The binder covers a mostly helical patch on a bacterial CopG family transcriptional regulator, where hydrophobic side chains lie beside an acidic stretch, a loop and the lysines of the C-terminal helix. The binder is a 124-residue nanobody. Every statement about binding here rests on the evaluation of predicted structures, so neither structures nor outcomes are measured.

Target sequence: MREPKVTVKIPRPLYRKIQQVVEDSGFNSPTDFIVYVLRDLMGEADEEKKPEFTQDELDDVKRKLKNLGYL

Starting nanobody: QVQLVESGGGLVQAGDSLRLACAASGINPLVNAMGWFRQAPGKEREYIARIKLITGRTYYADSVKGRYTISRDNAKNTAYLQMNSLKPEDTANYYCAAAELLSGYTRVGDYDYWGQGTQVTVSS

Numbering runs sequentially along each chain, not by an antibody scheme, and residues belong to the binder unless marked as the target's. At the start, Asn32 in CDR1, Lys52 in CDR2, and Tyr105 and the Leu102 backbone in CDR3 all hydrogen-bond to target Asp40. Around them, Asn32, Ile54 and Leu101 rest against target Leu41, and Glu100 pairs with target Lys66. Each variant is built on the working design, the best so far, and its substitutions are carried forward only if it improves on that design.

The Tyr105→Asp variant makes a predicted interaction that loses strength against the starting design. This CDR3 tyrosine lies against target Asp40 and hydrogen-bonds to it, whereas the variant cannot be placed reliably on the target. Removing the ring and bringing one carboxylate near another are both plausible causes.

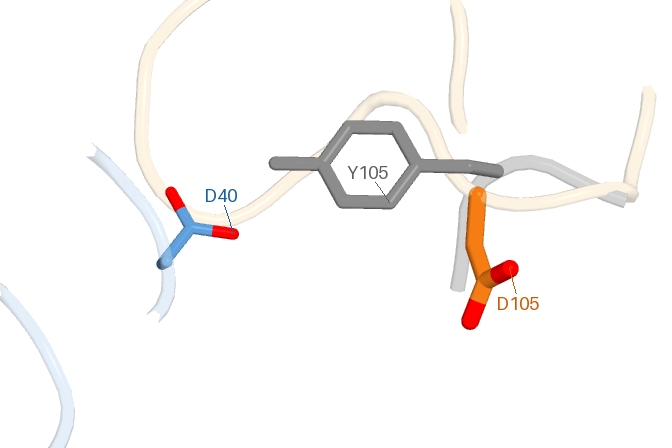
Tyr105→Asp beside target Asp40, with the old side chain in gray, the new one in orange and the target in blue. Throughout, dashed lines are the polar contacts of just the one model drawn; some don't hold up in repeat predictions, and the text doesn't count them.

When Gly104→Asn and Arg107→Lys are modeled together in CDR3, the complex is stabilized, and both enter the working design. Asn104 keeps glycine's backbone hydrogen bond to target Gln55, and adds contact with target Pro51 and a hydrogen bond to the backbone of target Phe53. Arg107 only grazes target Gln55, and Lys107 has no steady partner. Asp110 now meets target Gln55, while Leu102 loses its backbone bond there. The contacts point to Asn104, although this variant cannot separate the two substitutions.

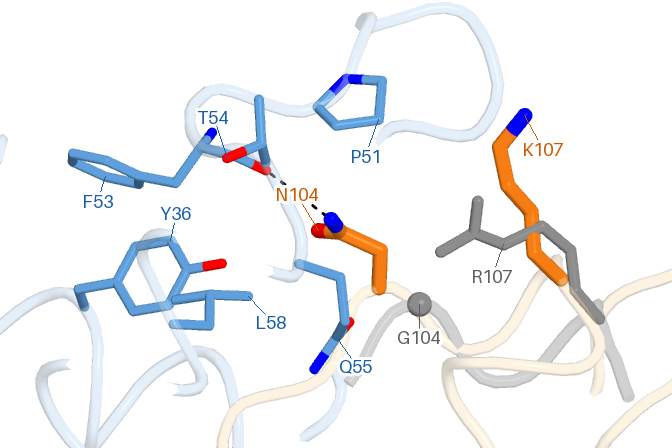
Gly104→Asn and Arg107→Lys near target Pro51, Phe53 and Gln55.

Incorporating Arg57→Lys in CDR2 is expected to leave affinity about the same, so arginine stays. Both side chains are long and positive, and both donate a hydrogen bond to the backbone of target Gly43.

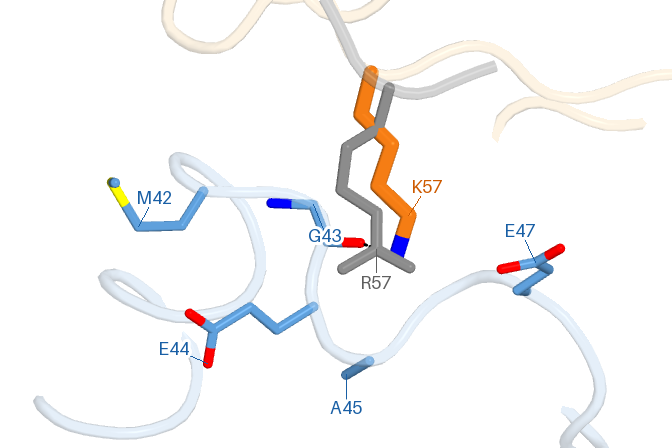
Arg57→Lys with target Gly43, Glu44 and Glu47.

The Tyr59→Phe variant's predicted affinity rises above that of the working design, and the substitution is kept. Without its hydroxyl, this CDR2 ring gives up a hydrogen bond to the backbone of target Gly43 and lies against target Asp46 as well as Glu47. Arg57 also loses its bond to that backbone, but Arg50 and Lys52 gain contact with target Asp46, Arg50 through a salt bridge. Closer engagement of the acidic stretch seems to outweigh the lost bonds.

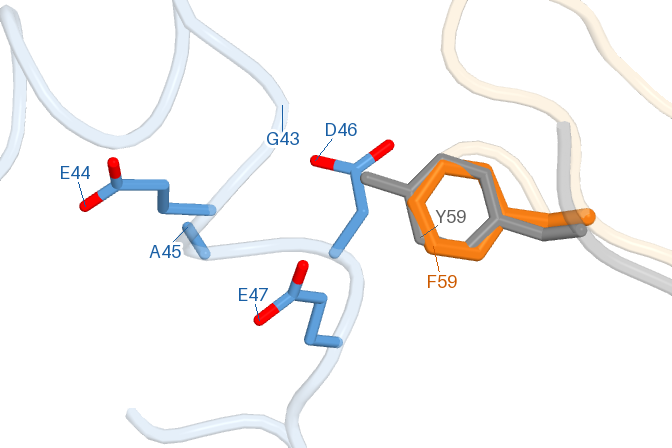
Tyr59→Phe with target Gly43, Asp46 and Glu47.

Following Asn32→Arg in CDR1, predicted binding is greatly reduced. Asparagine hydrogen-bonds to both the backbone and the side chain of target Asp40, while arginine retains only the contact with target Leu41. Lys52 also loses its bond to the target Asp40 backbone, and Ile54 leaves target Leu41. Despite its complementary charge, arginine is probably too long for this site.

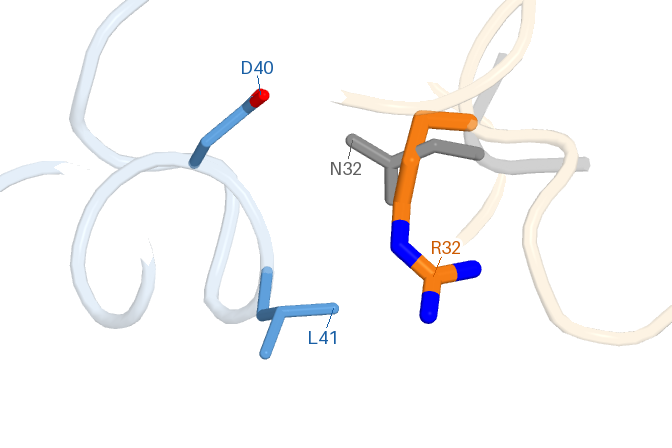
Asn32→Arg beside target Asp40 and Leu41.

The variant combining Pro29→Phe and Phe59→Tyr makes a weaker computed interaction than the working design. In CDR1, Pro29 has no steady contact and Phe29 merely brushes target Tyr70. Tyr59 recovers its bond to the target Gly43 backbone, but the salt bridges from Arg50 to target Asp46 and from Lys52 to target Asp40 disappear. This agrees with the earlier comparison at position 59, though Phe29 may contribute.

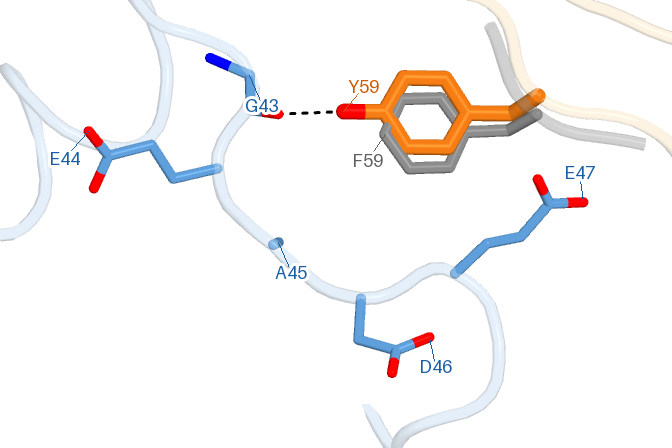
Phe59→Tyr with target Gly43, Asp46 and Glu47.

When Asn32→Ser and Leu102→Ile are modeled, the complex is destabilized. The shorter Ser32 hardly reaches target Asp40 and loses asparagine's hydrogen bonds. In CDR3, Ile102 keeps target Val37 and the backbone bond to target Asp40, but trades target Tyr36 for target Leu58 and Lys62. Arg50 and Lys52 also lose contacts with target Asp46. Either substitution could be responsible.

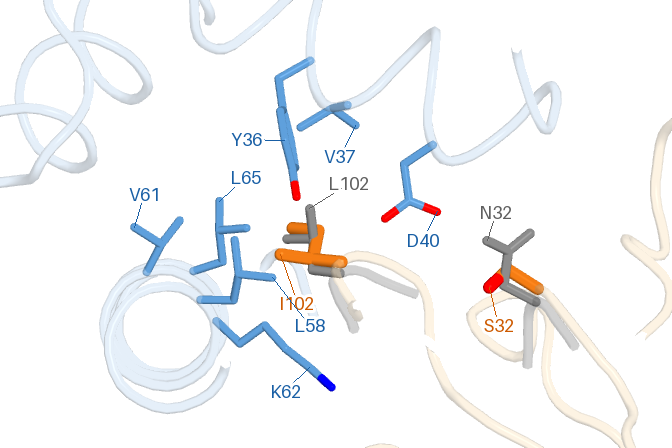
Leu102→Ile and Asn32→Ser among target Tyr36, Val37, Asp40, Leu58 and Lys62.

Incorporating Arg57→Lys, now alongside Phe59, is predicted to boost affinity, and lysine joins the working design. Both residues touch target Gly43 and form a salt bridge with target Glu47. Lysine adds no contact, so the contacts do not explain the gain. The same substitution is neutral alongside Tyr59, which suggests that its value depends on its neighbor.

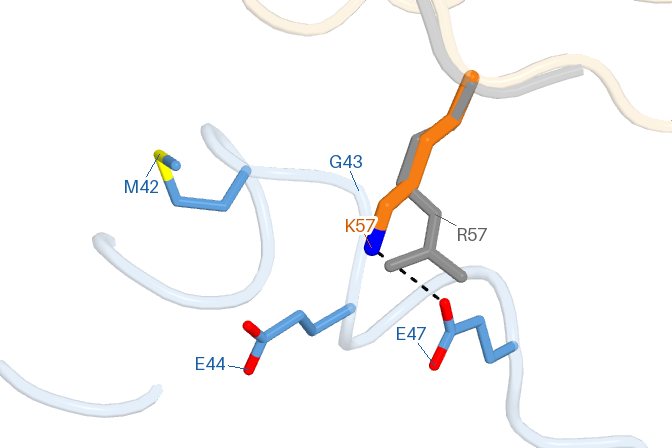
Arg57→Lys with target Met42, Gly43, Glu44 and Glu47.

With Ile54→Phe and Asn104→Gly, predicted affinity sinks far below that of the working design. In CDR2, Phe54 keeps isoleucine's contact with target Leu41 and extends to target Met42. Gly104 has no side chain to reach target Pro51 or Phe53. Leu101 also leaves target Leu41, and Asp110 leaves target Gln55. The cost could come from the lost loop contacts, crowding by the larger ring, or both.

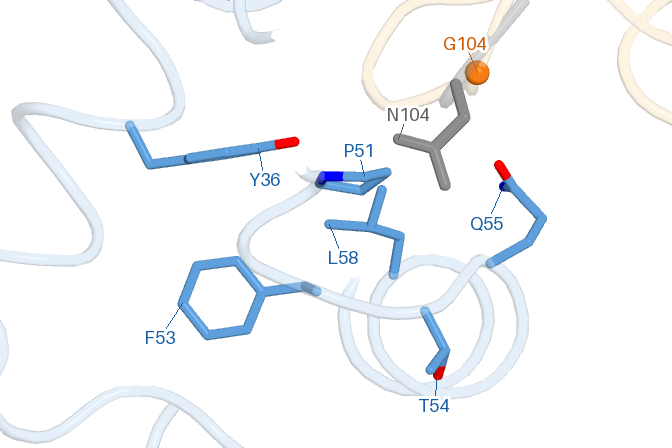
Asn104→Gly near target Pro51, Phe53 and Gln55.

Following Gly109→Pro, computed binding is essentially unaltered, and glycine stays. Neither residue makes steady contact with the target, and this part of CDR3 appears to tolerate a stiffer backbone without profiting from it.

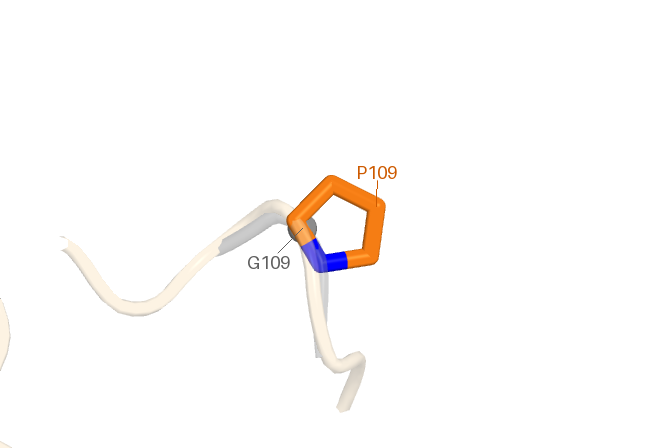
Gly109→Pro, with no target residue close enough to draw.

The Lys52→Arg variant's predicted interaction loses much of the working design's strength. From CDR2, lysine forms salt bridges with both target Asp40 and target Asp46. Arginine holds on to target Asp40 and Gly43 but lets go of the second aspartate, and Thr55, Lys57 and Tyr105 each lose a contact. Since the charge is unchanged, the bulkier guanidinium group probably fits poorly between the two acids.

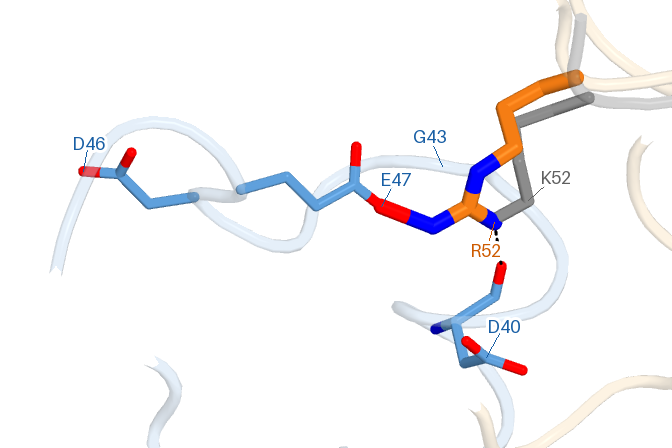
Lys52→Arg with target Asp40, Gly43 and Asp46.

When Asn28→Pro and Leu30→His are modeled in CDR1, the complex is stabilized, and both are carried forward. Position 28 has no steady contact before or after, and His30 rests on target Leu71 as leucine does. The contact gained is over in CDR3, a hydrogen bond from Ser103 to target Lys62. Proline might help set the loop's shape, but the local contacts neither explain the gain nor assign it to one substitution.

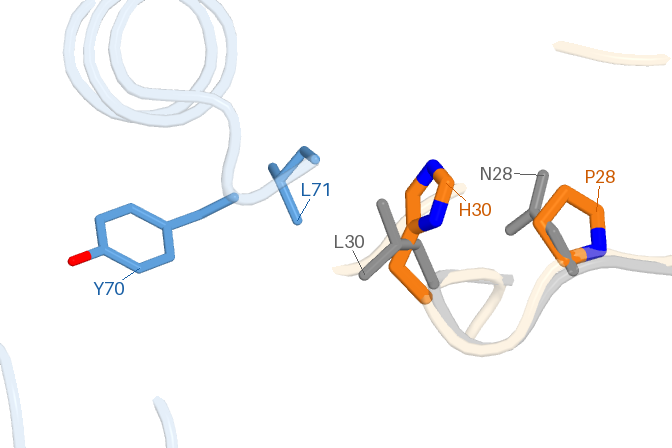
Leu30→His and Asn28→Pro near target Tyr70 and Leu71.

Incorporating Lys57→Glu is expected to reduce affinity sharply. The salt bridge to target Glu47 is gone, and glutamate only skims target Gly43, Glu44 and Ala45. Arg50 and Lys52 lose contacts with target Asp46 too, consistent with a negative charge pushing this face of CDR2 away from the acidic stretch.

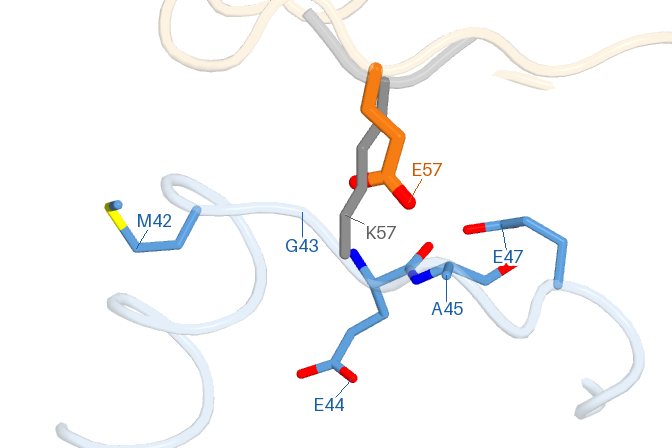
Lys57→Glu with target Gly43, Glu44, Ala45 and Glu47.

With Asn104→Gly alone, predicted affinity falls far below that of the working design. The backbone bond to target Gln55 survives, but the contacts with target Pro51 and Phe53 vanish, and Asp110 again leaves target Gln55. This isolates the value of the asparagine side chain, which appears to fasten CDR3 to the target's loop.

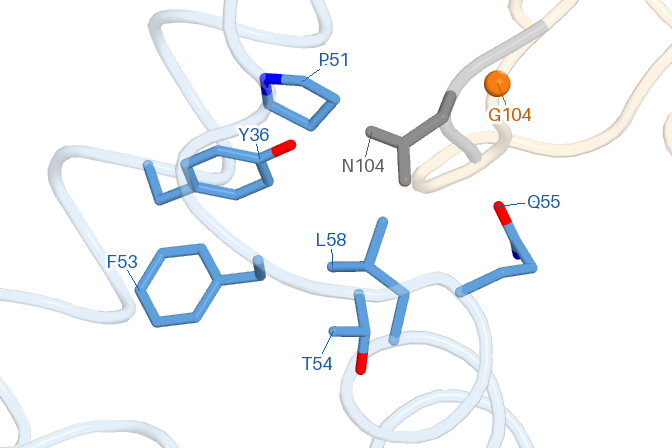
Asn104→Gly beside target Pro51, Phe53, Thr54 and Gln55.

Following Lys57→Asn and Phe59→Leu, modeled binding is greatly reduced. Neutral Asn57 still touches target Gly43 but cannot replace the salt bridge to target Glu47. Leu59 scarcely reaches target Asp46 and Glu47, where the ring lies in the working design, and Lys52 loses its bridge to target Asp46. Both substitutions plausibly loosen CDR2, in unknown shares.

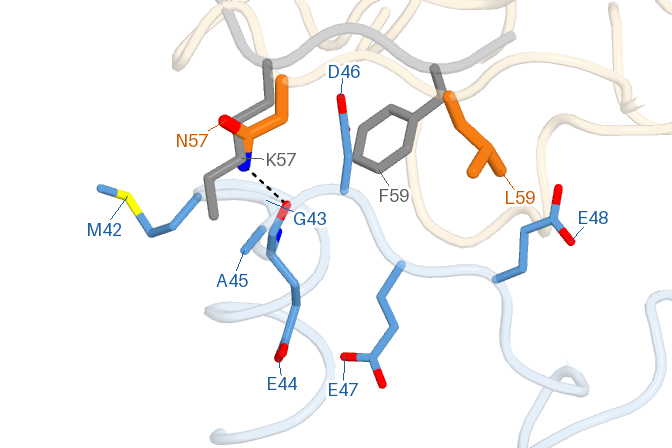
Lys57→Asn and Phe59→Leu with target Gly43, Asp46 and Glu47.

The Leu102→Tyr variant makes a far weaker predicted interaction than the working design. Leucine nestles against target Phe33, Tyr36 and Val37 while its backbone bonds to target Asp40. With tyrosine, no dependable arrangement of the complex emerges. A larger, rigid side chain with a polar tip probably does not fit this hydrophobic site.

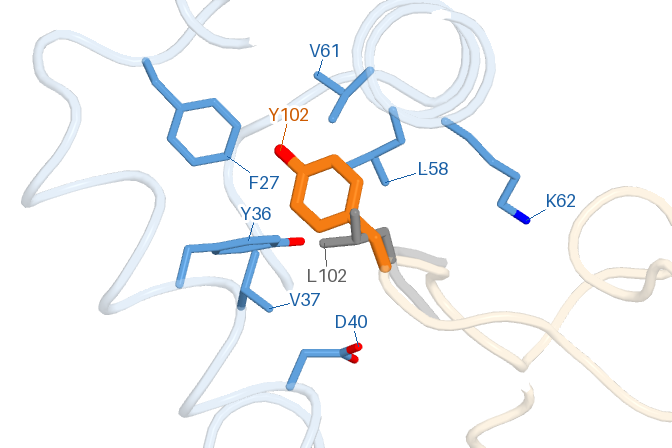
Leu102→Tyr among target Tyr36, Val37, Asp40 and Leu58.

When Glu100→Phe and Asn104→Gly are modeled in CDR3, the complex is strongly destabilized. Glu100 forms salt bridges with target Lys62 and Lys66, whereas phenylalanine only leans on the first of these. Gly104 again forfeits target Pro51 and Phe53. Because that substitution is very costly by itself, the price of losing the salt bridges remains unknown.

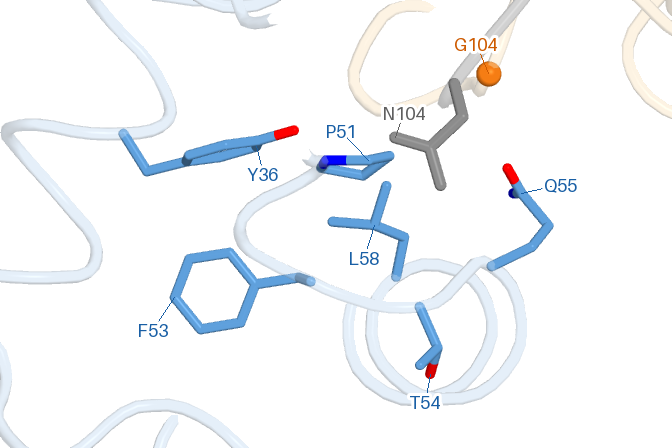
Asn104→Gly with target Tyr36, Pro51, Phe53 and Gln55.

With Lys52→Ser and Leu102→Val, computed affinity drops far below that of the working design. The variant has no trustworthy placement, so its contacts cannot be read. Serine lacks the charge and reach to bridge target Asp40 and Asp46, and valine may be too short to cover target Phe33, Tyr36 and Val37, but their effects cannot be separated.

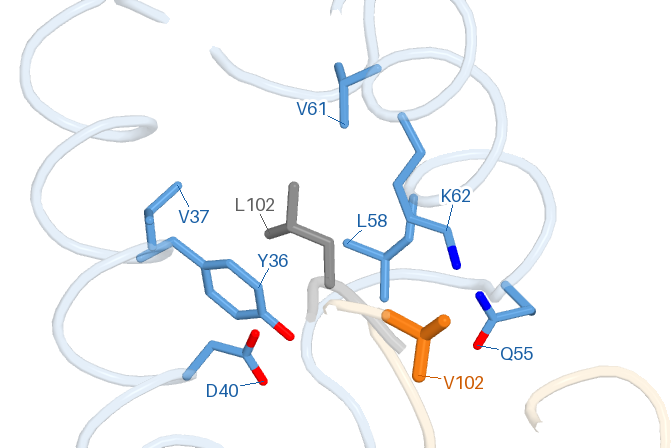
Leu102→Val, laid onto the earlier design's pose, near target Tyr36, Val37 and Asp40.

Following Asp110→Ser in CDR3, predicted binding is greatly reduced. Aspartate rests against target Gln55, and serine makes a hydrogen bond to it instead. Meanwhile Asn104 loses its hold on target Pro51 and Phe53. Asp110 may therefore support the loop shape that positions Asn104, a role the new hydrogen bond does not make up for.

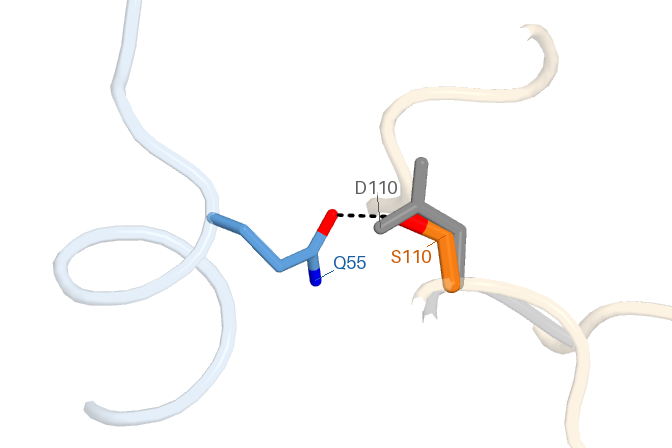
Asp110→Ser beside target Gln55.

The best design overall carries Asn28→Pro, Leu30→His, Arg57→Lys, Tyr59→Phe, Gly104→Asn and Arg107→Lys. It is predicted to bind far better than the starting nanobody, and its interface is modeled with confidence.

Final nanobody: QVQLVESGGGLVQAGDSLRLACAASGIPPHVNAMGWFRQAPGKEREYIARIKLITGKTFYADSVKGRYTISRDNAKNTAYLQMNSLKPEDTANYYCAAAELLSNYTKVGDYDYWGQGTQVTVSS

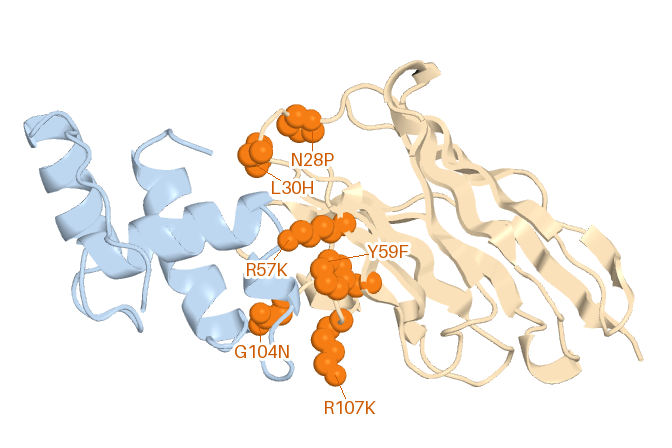
The final complex, with the target in pale blue, the binder in pale orange and the side chains that differ from the start as orange spheres.

The predictions favor a binder that surrounds target Asp40 with hydrogen bonds, from a compact Asn32, Lys52, Tyr105 and the backbone of Leu102. Beside this polar center, they favor leucine at 102 against target Phe33, Tyr36 and Val37, with Ile54 and Leu101 covering target Leu41. Along target Asp46 and Glu47, they prefer a positive CDR2 face made of Arg50, Lys52 and Lys57, with an aromatic ring lacking a hydroxyl at 59. The target's loop at Pro51 and Phe53 is best served by the amide of Asn104, apparently supported by Asp110. Glu100 complements target Lys62 and Lys66, though its contribution is not isolated, and Pro28 and His30 are favored as a pair.

The predictions disfavor acids at 57 or 105, arginine at 32 or 52, tyrosine at 102, glycine at 104 and serine at 110. Matching charge or adding a hydrogen bond is not enough on this surface: the favored side chains also fit their sites and let their neighbors keep hold of the acidic stretch and the loop.